The target was S-adenosylhomocysteine hydrolase from Vibrionaceae, possibly a single domain of it: MKKLRQRIKLRDELYQCGVLNRQLSEILISEFDSMEEAADYLGCSVSSLYRFKQQNKWPVAQARLLLIRHRGYLPSSTPWYGFKIRGDKLLTPSGREFSAIELNIPKNIKSNDSYALLMRSKKRFKRS

The starting design was a 75-residue minibinder: MDKILKDYQEILNYINEKVNDEGLSELSRETFRLMKRMMVIMAVLAEKGYVTEENVEGFLKGMRILVDDFKRLHS

Predicted structure:
């Protein structure tokens, strides 16, 4: 039985997003027009990005920021395993998609509107 | 549920601030716009009864982690 602790945190995050560690470098290349733009977004130096890519070894925070941009992956939470956001759609683990049209979500809904929606959900959370 | 609403409001306020922050790169603002859409989708799902209170709590914990990551990396 191996005693690997150093990469368990990142692997758990990736597993819950359905992403393999080696895919992070491919995502980096596909999501940004330049390494300077990527470095600015990820809050690190360009040399650090090249190092992460070459070593295939990513800090957890940069990996999470990369993943949210790529496919809208939610950070790991047991109730949310396998859920994804792709464009304007929410994807369930079973493959069901909820589009903005299906959910009647206006593209530019104001923050007050969404807070009110969540407040109204109190009626549906029966348990106490 | 009062904690959930408070957490939701705090996170959404931060996201809205960053969406309108002209000091951020367009890439960073794009990510905050995506996060805002996630927040709206979760609120809609909760209002329609498609998710549980636990689902909302887990979602907000994940959003807080992303916000904290961004703050730390850009501090």
């Amino acid at each position: 039985m191996k005693k690997l602790r150093q990469r368990i945190k990142l692997r758990d995050e990736l597993y819950q997003c359905g992403v393999l560690n080696r895919q992070l470098s491919e995502i980096l290349i596909s999501e940004f027009d330049s390494m300077e733009e990527a470095a600015d977004y990820l809050g690190c130096s360009v040399s650090s990005l090249y190092r992460f890519k070459q070593q295939n070894k990513w800090p957890v925070a940069q990996a999470r920021l990369l993943l949210i941009r790529h496919r809208g992956y939610l950070p790991s939470s047991t109730p949310w395993y396998g859920f994804k956001i792709r464009g304007d759609k929410l994807l369930t683990p079973s493959g069901r998609e909820f589009s903005a049209i299906e959910l009647n979500i206006p593209k530019n809904i104001k923050s007050n509107d969404s807070y009110a929606l969540l407040m109204r959900s109190k009626k549906r959370f029966k348990r106490s | 549920m009062d904690k959930i609403l408070k957490d939701y409001q705090e996170i959404l306020n931060y996201i809205n601030e960053k969406v309108n922050d002209e000091g951020l790169s367009e890439l960073s603002r794009e990510t905050f716009r995506l996060m805002k859409r996630m927040m709206v989708i979760m609120a809609v799902l909760a209002e329609k009864g498609y998710v549980t209170e636990e689902n909302v709590e887990g979602f907000l914990k994940g959003m807080r982690i992303l916000v904290d990551d961004f703050k730390r990396l850009h501090s």

The site included a largely nonpolar stretch of the target from Ile68 to Leu90, with Tyr41, Arg64 and Arg69 at its edge, and a helix running from Ser111 to Phe125. The binder met it with three helices. Every structure and outcome here was computed, and none was checked by experiment.

Each mutant was built on the incumbent, the best design so far, and compared with it. Mutations always refer to the binder, and the residues they touch belong to the target.

## Mutant 1

Leu12→Ser/Val51→Ser/Gly62→Pro changed residues that lay against target Ser111, Trp80 and, faintly, Pro75, respectively. The mutant was predicted to bind about as well as the incumbent, which stayed. Both serines made only slight contact, while Pro62 settled against Pro75, so small losses and gains may have cancelled.

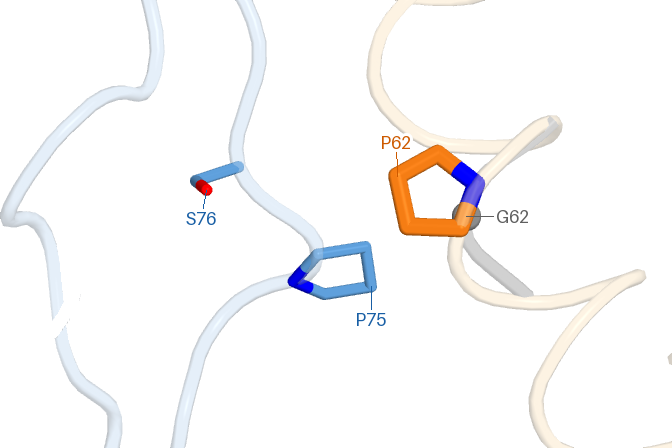
Gly62→Pro beside target Pro75 and Ser76, with the old side chain gray, the new one orange and target residues blue. Dashes in these pictures mark polar contacts in a single prediction; the text counts only contacts that most of the models share.

## Mutant 2

Ser28→Ala/Gly58→Ala altered residues that grazed target Tyr41 and Trp80. With these in place, predicted binding was far weaker, and the incumbent stayed. No reliable complex emerged, which such faint original contacts did not explain.

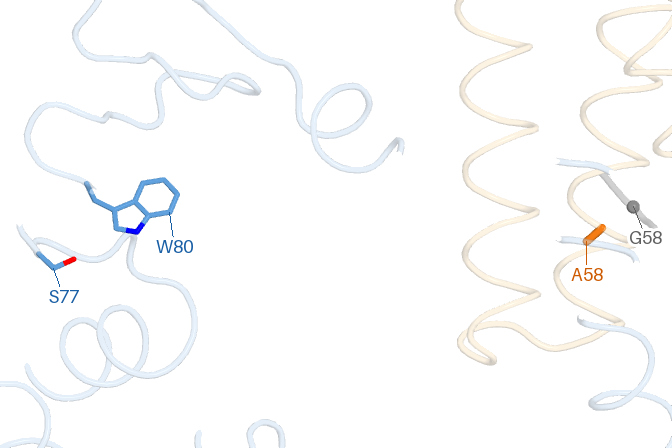
Gly58→Ala near target Ser77 and Trp80.

## Mutant 3

In Met38→Trp/Phe59→Met, the old methionine touched target Ile68, Gly72, Leu74 and Ile85, and the phenylalanine touched Leu74 and Trp80. The pair produced much tighter predicted binding and became the incumbent. Trp38 reached Leu74, Trp80, Phe83, Ile85 and Leu90 and hydrogen-bonded to the Gly72 backbone, while Met59 kept only Leu74. An indole offers a broad nonpolar face and an NH donor, which plausibly suited this pocket, although the two mutations' shares were not separated.

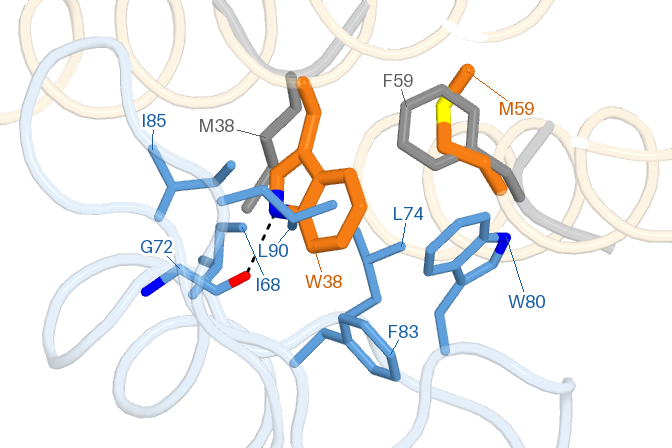
Met38→Trp/Phe59→Met among target Ile68, Gly72, Leu74, Trp80, Phe83, Ile85 and Leu90.

## Mutant 4

Asn16→Glu/Ser25→Pro/Ser28→Ala replaced an asparagine with no stable contact and serines that brushed target Asp40 and Tyr41. The computed verdict was that binding deteriorated, so the incumbent stayed. Glu16 met Ser111 and the other two remained marginal, leaving no evident cause.

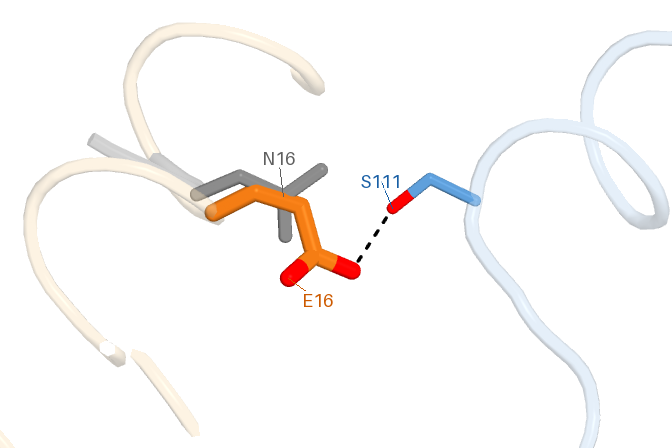
Asn16→Glu beside target Ser111.

## Mutant 5

Before Asn20→Glu/Leu27→Pro/Ala43→Leu, Asn20 had no stable partner and Ala43 touched target Ser114. Leu27 lay against Phe32 and Glu37, with a backbone hydrogen bond to Arg69. The mutant was expected to bind more tightly, and it became the incumbent. Pro27 kept those contacts and added Tyr41, Leu43 extended to Leu117 and Leu118, and Glu20 still had no partner. Covering more nonpolar surface probably helped, and proline is often comfortable at the start of a helix.

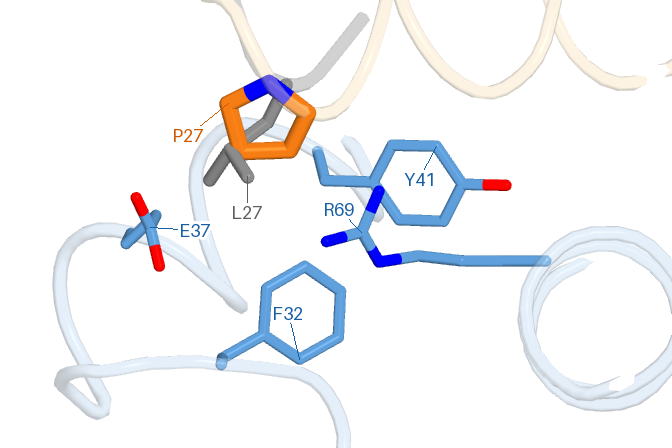
Leu27→Pro with target Phe32, Glu37, Tyr41 and Arg69.

## Mutant 6

Leu34→Ile/Met63→Asn changed a leucine resting on target Ile68, Gly72 and Ile85 and a methionine on Leu74. With both in place, modelled binding was far weaker, and the incumbent stayed. Ile34 missed Ile85, Asn63 scarcely reached Leu74, and binder Arg37 lost its hydrogen bond to the Gly87 backbone. Earlier branching at 34 and a shorter, polar chain at 63 could each have loosened the packing.

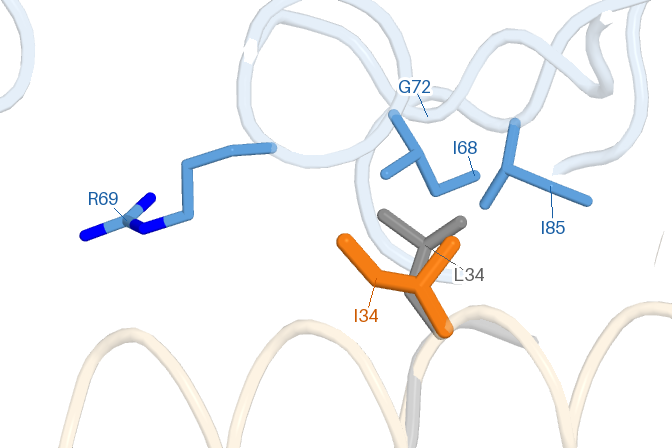
Leu34→Ile near target Ile68, Arg69, Gly72 and Ile85.

## Mutant 7

Leu12→Ala/Glu30→Gln/Val44→Asn affected a glancing contact with target Ser114, a salt bridge to Arg69 and packing against Leu103. The set left predicted binding essentially unaltered, and the incumbent stayed. Ala12 and Asn44 made no lasting contact, while Gln30 hydrogen-bonded to Arg69. A neutral partner apparently sufficed for that arginine, and the other two contacts seemed dispensable.

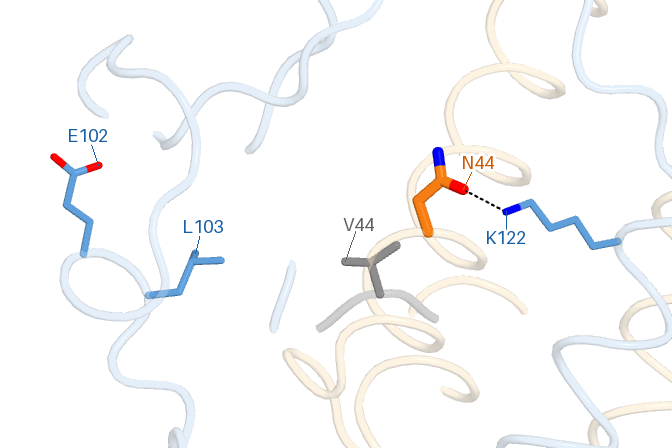
Val44→Asn near target Glu102, Leu103 and Lys122.

## Mutant 8

In Thr52→Asp/Glu53→Asp/Gly58→Val, the first two residues had skimmed target Phe125, and the glycine had skimmed the Ser76–Trp80 loop. The prediction was that binding deteriorated, and the incumbent stayed. Asp52 lost contact and Asp53 remained marginal. Val58 pressed against Ser77, Pro79 and Trp80, while binder Asn55 lost Pro79. A side chain at 58 might fit poorly beside this loop, consistent with the earlier alanine, but neither was tested alone.

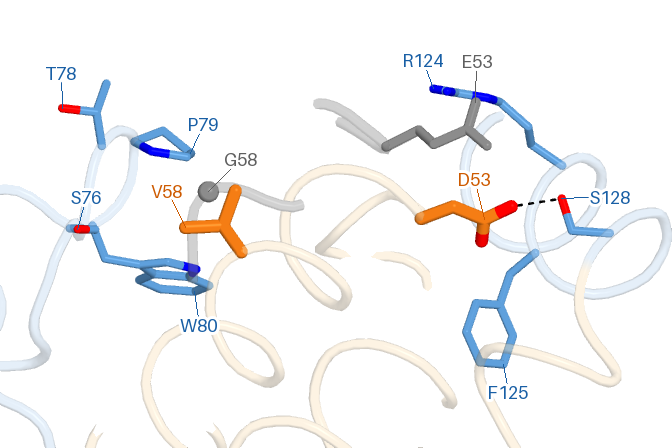
Gly58→Val/Glu53→Asp with target Ser76, Thr78, Pro79, Trp80, Arg124 and Phe125.

## Mutant 9

Leu43→Ala/Met59→Phe restored two starting residues, replacing a leucine on target Ser114, Leu117 and Leu118 and a methionine on Leu74. The mutant was predicted to bind less tightly, so the incumbent stayed. Ala43 reached only Ser114. Phe59 regained Trp80, but binder Met63 lost Leu74. Uncovering the two target leucines was a plausible cost, though the phenylalanine may have contributed.

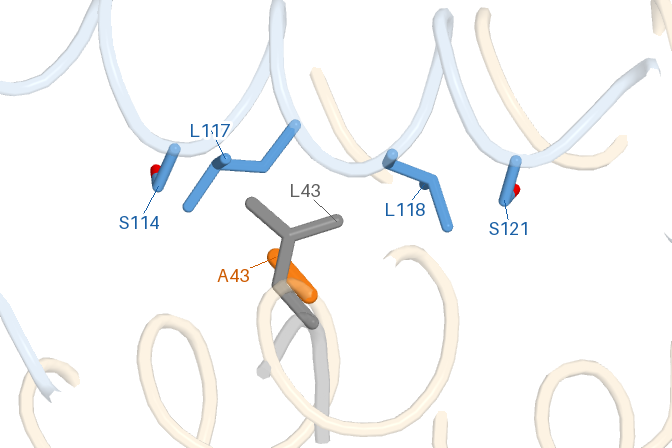
Leu43→Ala facing target Ser114, Leu117, Leu118 and Ser121.

## Mutant 10

Met59→Phe/Ile65→Lys/Leu73→Glu replaced Met59 on target Leu74, Ile65 on Arg64 and Pro75, and Leu73 on Ala61 and Gln62. With all three in place, computed binding was far weaker, and the incumbent stayed. The binder had no dependable placement. Phe59 had allowed one before, so suspicion fell on the new charges: lysine beside an arginine, and glutamate where leucine had packed.

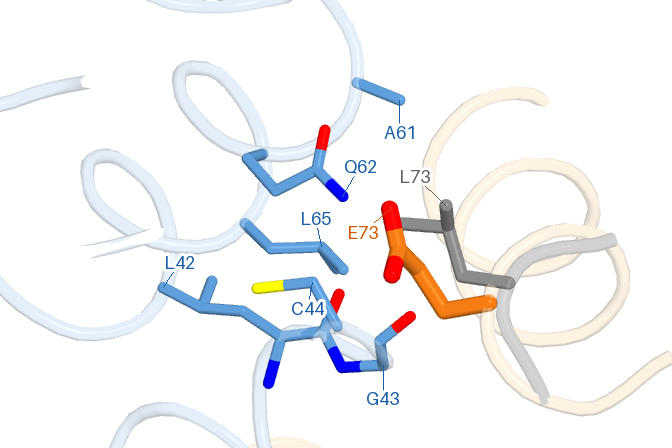
Leu73→Glu laid onto the incumbent's pose, near target Leu42, Ala61, Gln62 and Leu65.

## Mutant 11

Asn13→Gly/Leu34→Tyr/Lys48→Leu changed a hydrogen-bond partner of target Ser111, the leucine on Ile68, Gly72 and Ile85, and a lysine with a backbone hydrogen bond to Arg124. It produced far weaker predicted binding, and the incumbent stayed. Both hydrogen bonds disappeared, while Tyr34 kept the leucine's partners. The lost bonds, the ring's bulk or glycine's tendency to destabilize helices could have been responsible.

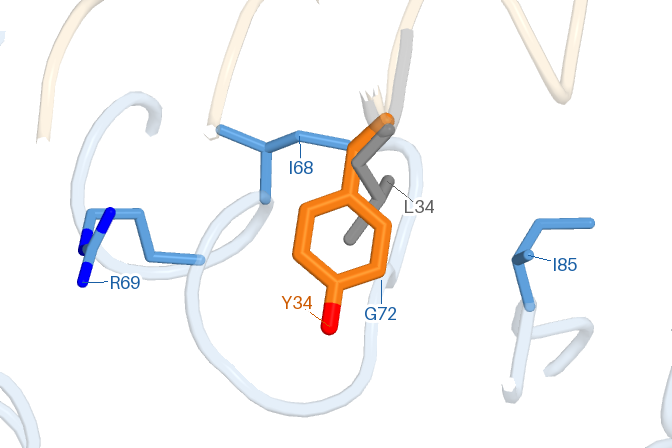
Leu34→Tyr near target Ile68, Arg69, Gly72 and Ile85.

## Mutant 12

Leu34→Gln/Leu45→Glu replaced that same leucine and another lying loosely by target Trp80, Leu90 and Leu103. Modelled binding deteriorated sharply, and the incumbent stayed. No convincing arrangement was found. Polar groups pay to shed water, and these nonpolar surroundings probably offered little in return.

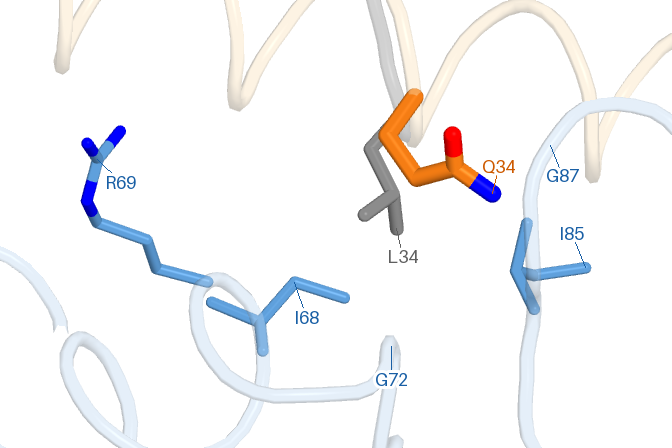
Leu34→Gln laid onto the incumbent's pose, near target Ile68, Arg69, Gly72, Ile85 and Gly87.

## Mutant 13

Before Tyr50→Phe/Asp69→Tyr/Arg72→Lys, Tyr50 grazed target Glu102, Asp69 touched Ala61 and formed a salt bridge with Arg64, and Arg72 sat near Arg64's like charge. The mutant was expected to bind far less tightly, and the incumbent stayed. Its position on the target was uncertain. Removing the aspartate, the least conservative change, may have left neighbouring positive charges uncompensated.

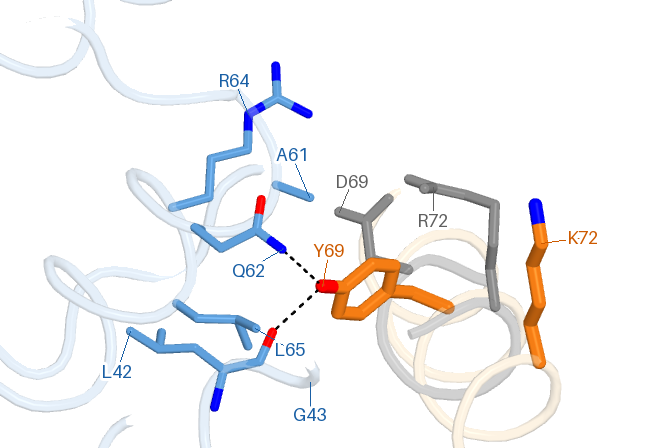
Asp69→Tyr/Arg72→Lys near target Leu42, Ala61, Gln62, Arg64 and Leu65.

## Mutant 14

Leu5→Asp/Ile65→Glu replaced a leucine on target Leu118, Met119 and Lys122 and an isoleucine on Arg64 and Pro75. With these in place, predicted binding was far weaker, and the incumbent stayed. Asp5 formed a salt bridge with Lys122 and Glu65 with Lys9, but Leu118, Met119, Arg64 and Pro75 lost these partners. Exposed ion pairs apparently could not replace the nonpolar packing.

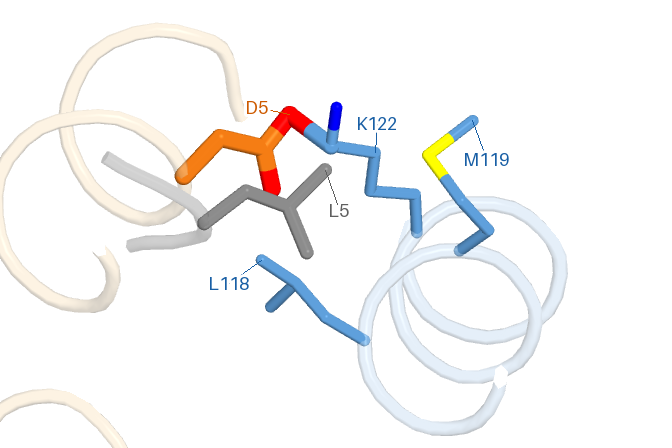
Leu5→Asp beside target Leu118, Met119 and Lys122.

## Mutant 15

Leu5→Ile/Pro27→Ser/Tyr50→Met changed the same leucine, the proline against target Phe32, Glu37 and Tyr41, and the tyrosine grazing Glu102. The result was roughly unaltered predicted binding, and the incumbent stayed. Ile5 kept Leu118 and Lys122, and Met50 found Ser99. Ser27 kept both aromatic contacts and the backbone bond to Arg69, and hydrogen-bonded to Glu37, suggesting that proline was not essential.

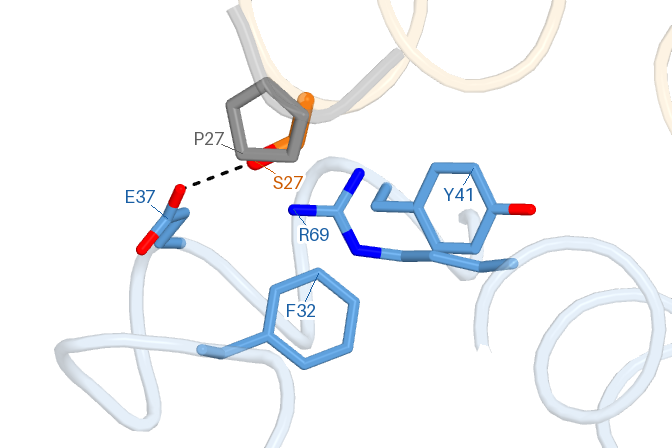
Pro27→Ser with target Phe32, Glu37, Tyr41 and Arg69.

## Mutant 16

In Glu47→Asp/Gly62→His, the glutamate had a salt bridge to target Arg120 and backbone hydrogen bonds with Ser121 and Arg124, while the glycine brushed Pro75. Computed binding deteriorated greatly, and the incumbent stayed. Asp47 kept both arginines and touched Leu117 but lost Ser121. His62 lay against Pro75 and Ser76, hydrogen-bonding to the Pro75 backbone. Binder Thr31 and Met35 both lost Ile68, hinting at a shifted fit, though the local contacts did not explain so large a drop.

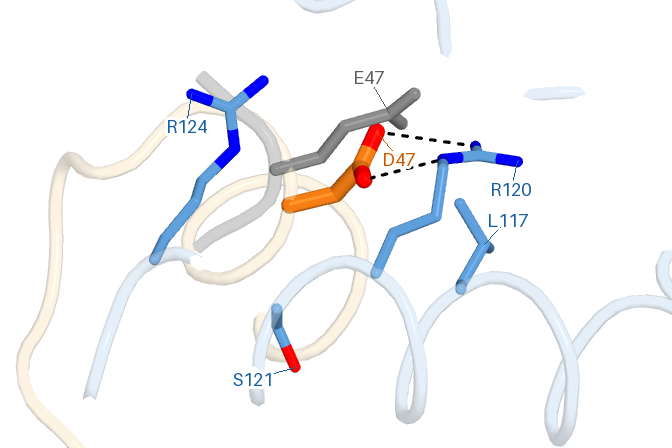
Glu47→Asp with target Leu117, Arg120, Ser121 and Arg124.

## Mutant 17

Thr31→Asp/Ile41→Trp/Asn55→Leu replaced three engaged residues. Thr31 hydrogen-bonded to target Tyr41 and touched Ile68, Ile41 lay on Leu90 and Ile105, and Asn55 rested on Pro79 and Trp80, with a backbone hydrogen bond to the latter. The mutant was predicted to bind far less tightly, and the incumbent stayed. No trustworthy complex formed. Charge near Ile68, crowding at 41 or loss of the amide at 55 were all possible causes.

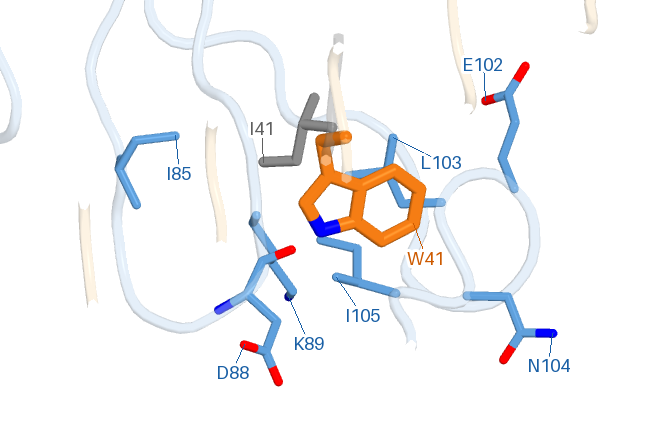
Ile41→Trp laid onto the incumbent's pose, near target Ile85, Asp88, Lys89, Leu103 and Ile105.

## Mutant 18

Trp38→Phe/Asn55→Ser changed the tryptophan in the target's nonpolar pocket and the asparagine on Pro79 and Trp80. With both in place, modelled binding was far weaker, and the incumbent stayed. Phe38 kept Leu74, Trp80 and Ile85 but lost Phe83, Leu90 and the Gly72 hydrogen bond. Ser55 kept Trp80 but lost Pro79. This supported a role for the indole's size and NH, without isolating it.

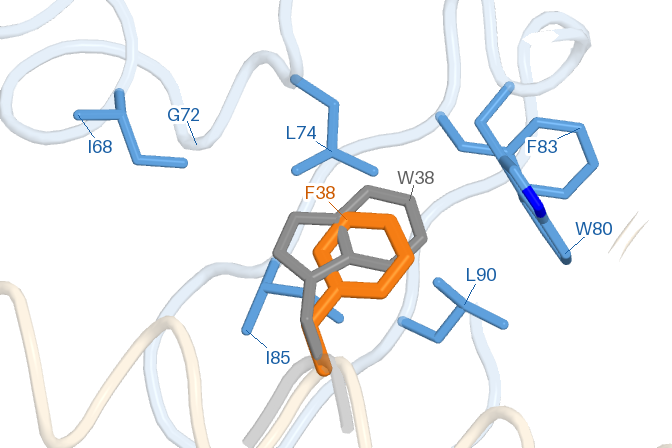
Trp38→Phe among target Ile68, Gly72, Leu74, Trp80, Phe83, Ile85 and Leu90.

## The resulting design

Mutant 5 was the best overall, carrying Asn20→Glu/Leu27→Pro/Met38→Trp/Ala43→Leu/Phe59→Met. It had a confidently modelled interface and was predicted to bind far better than the start.

Its sequence was: MDKILKDYQEILNYINEKVEDEGLSEPSRETFRLMKRWMVIMLVLAEKGYVTEENVEGMLKGMRILVDDFKRLHS

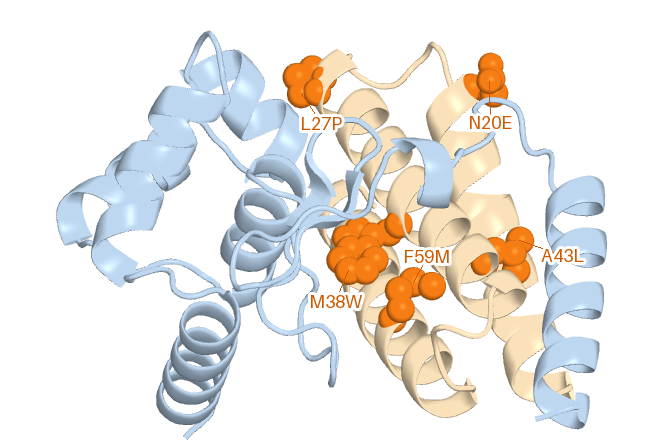
The final complex, with the target pale blue, the binder pale orange and side chains that differ from the start as orange spheres.

## What the target wants

Because mutations came in groups, each positional preference was an inference. The predictions favored a nonpolar centre: binder Trp38 filling the pocket around target Trp80 and bonding to the Gly72 backbone, Leu34 against Ile68 and Ile85, and methionines at 59 and 63 on Leu74. They also favored aliphatic side chains at binder positions 5 and 43 along the target's Leu118 helix, and at 41, 45, 65 and 73.

Around that centre, they favored keeping binder Asp69 paired with target Arg64, Glu47 with Arg120, Thr31 with Tyr41 and Asn55 with Trp80, along with glycine at 58. Binder positions 12, 27, 30 and 44 appeared more forgiving. The predictions argued against shrinking Trp38, reshaping Leu34 or putting charge where the central nonpolar residues and Leu5 packed, and new salt bridges did not make up for lost packing.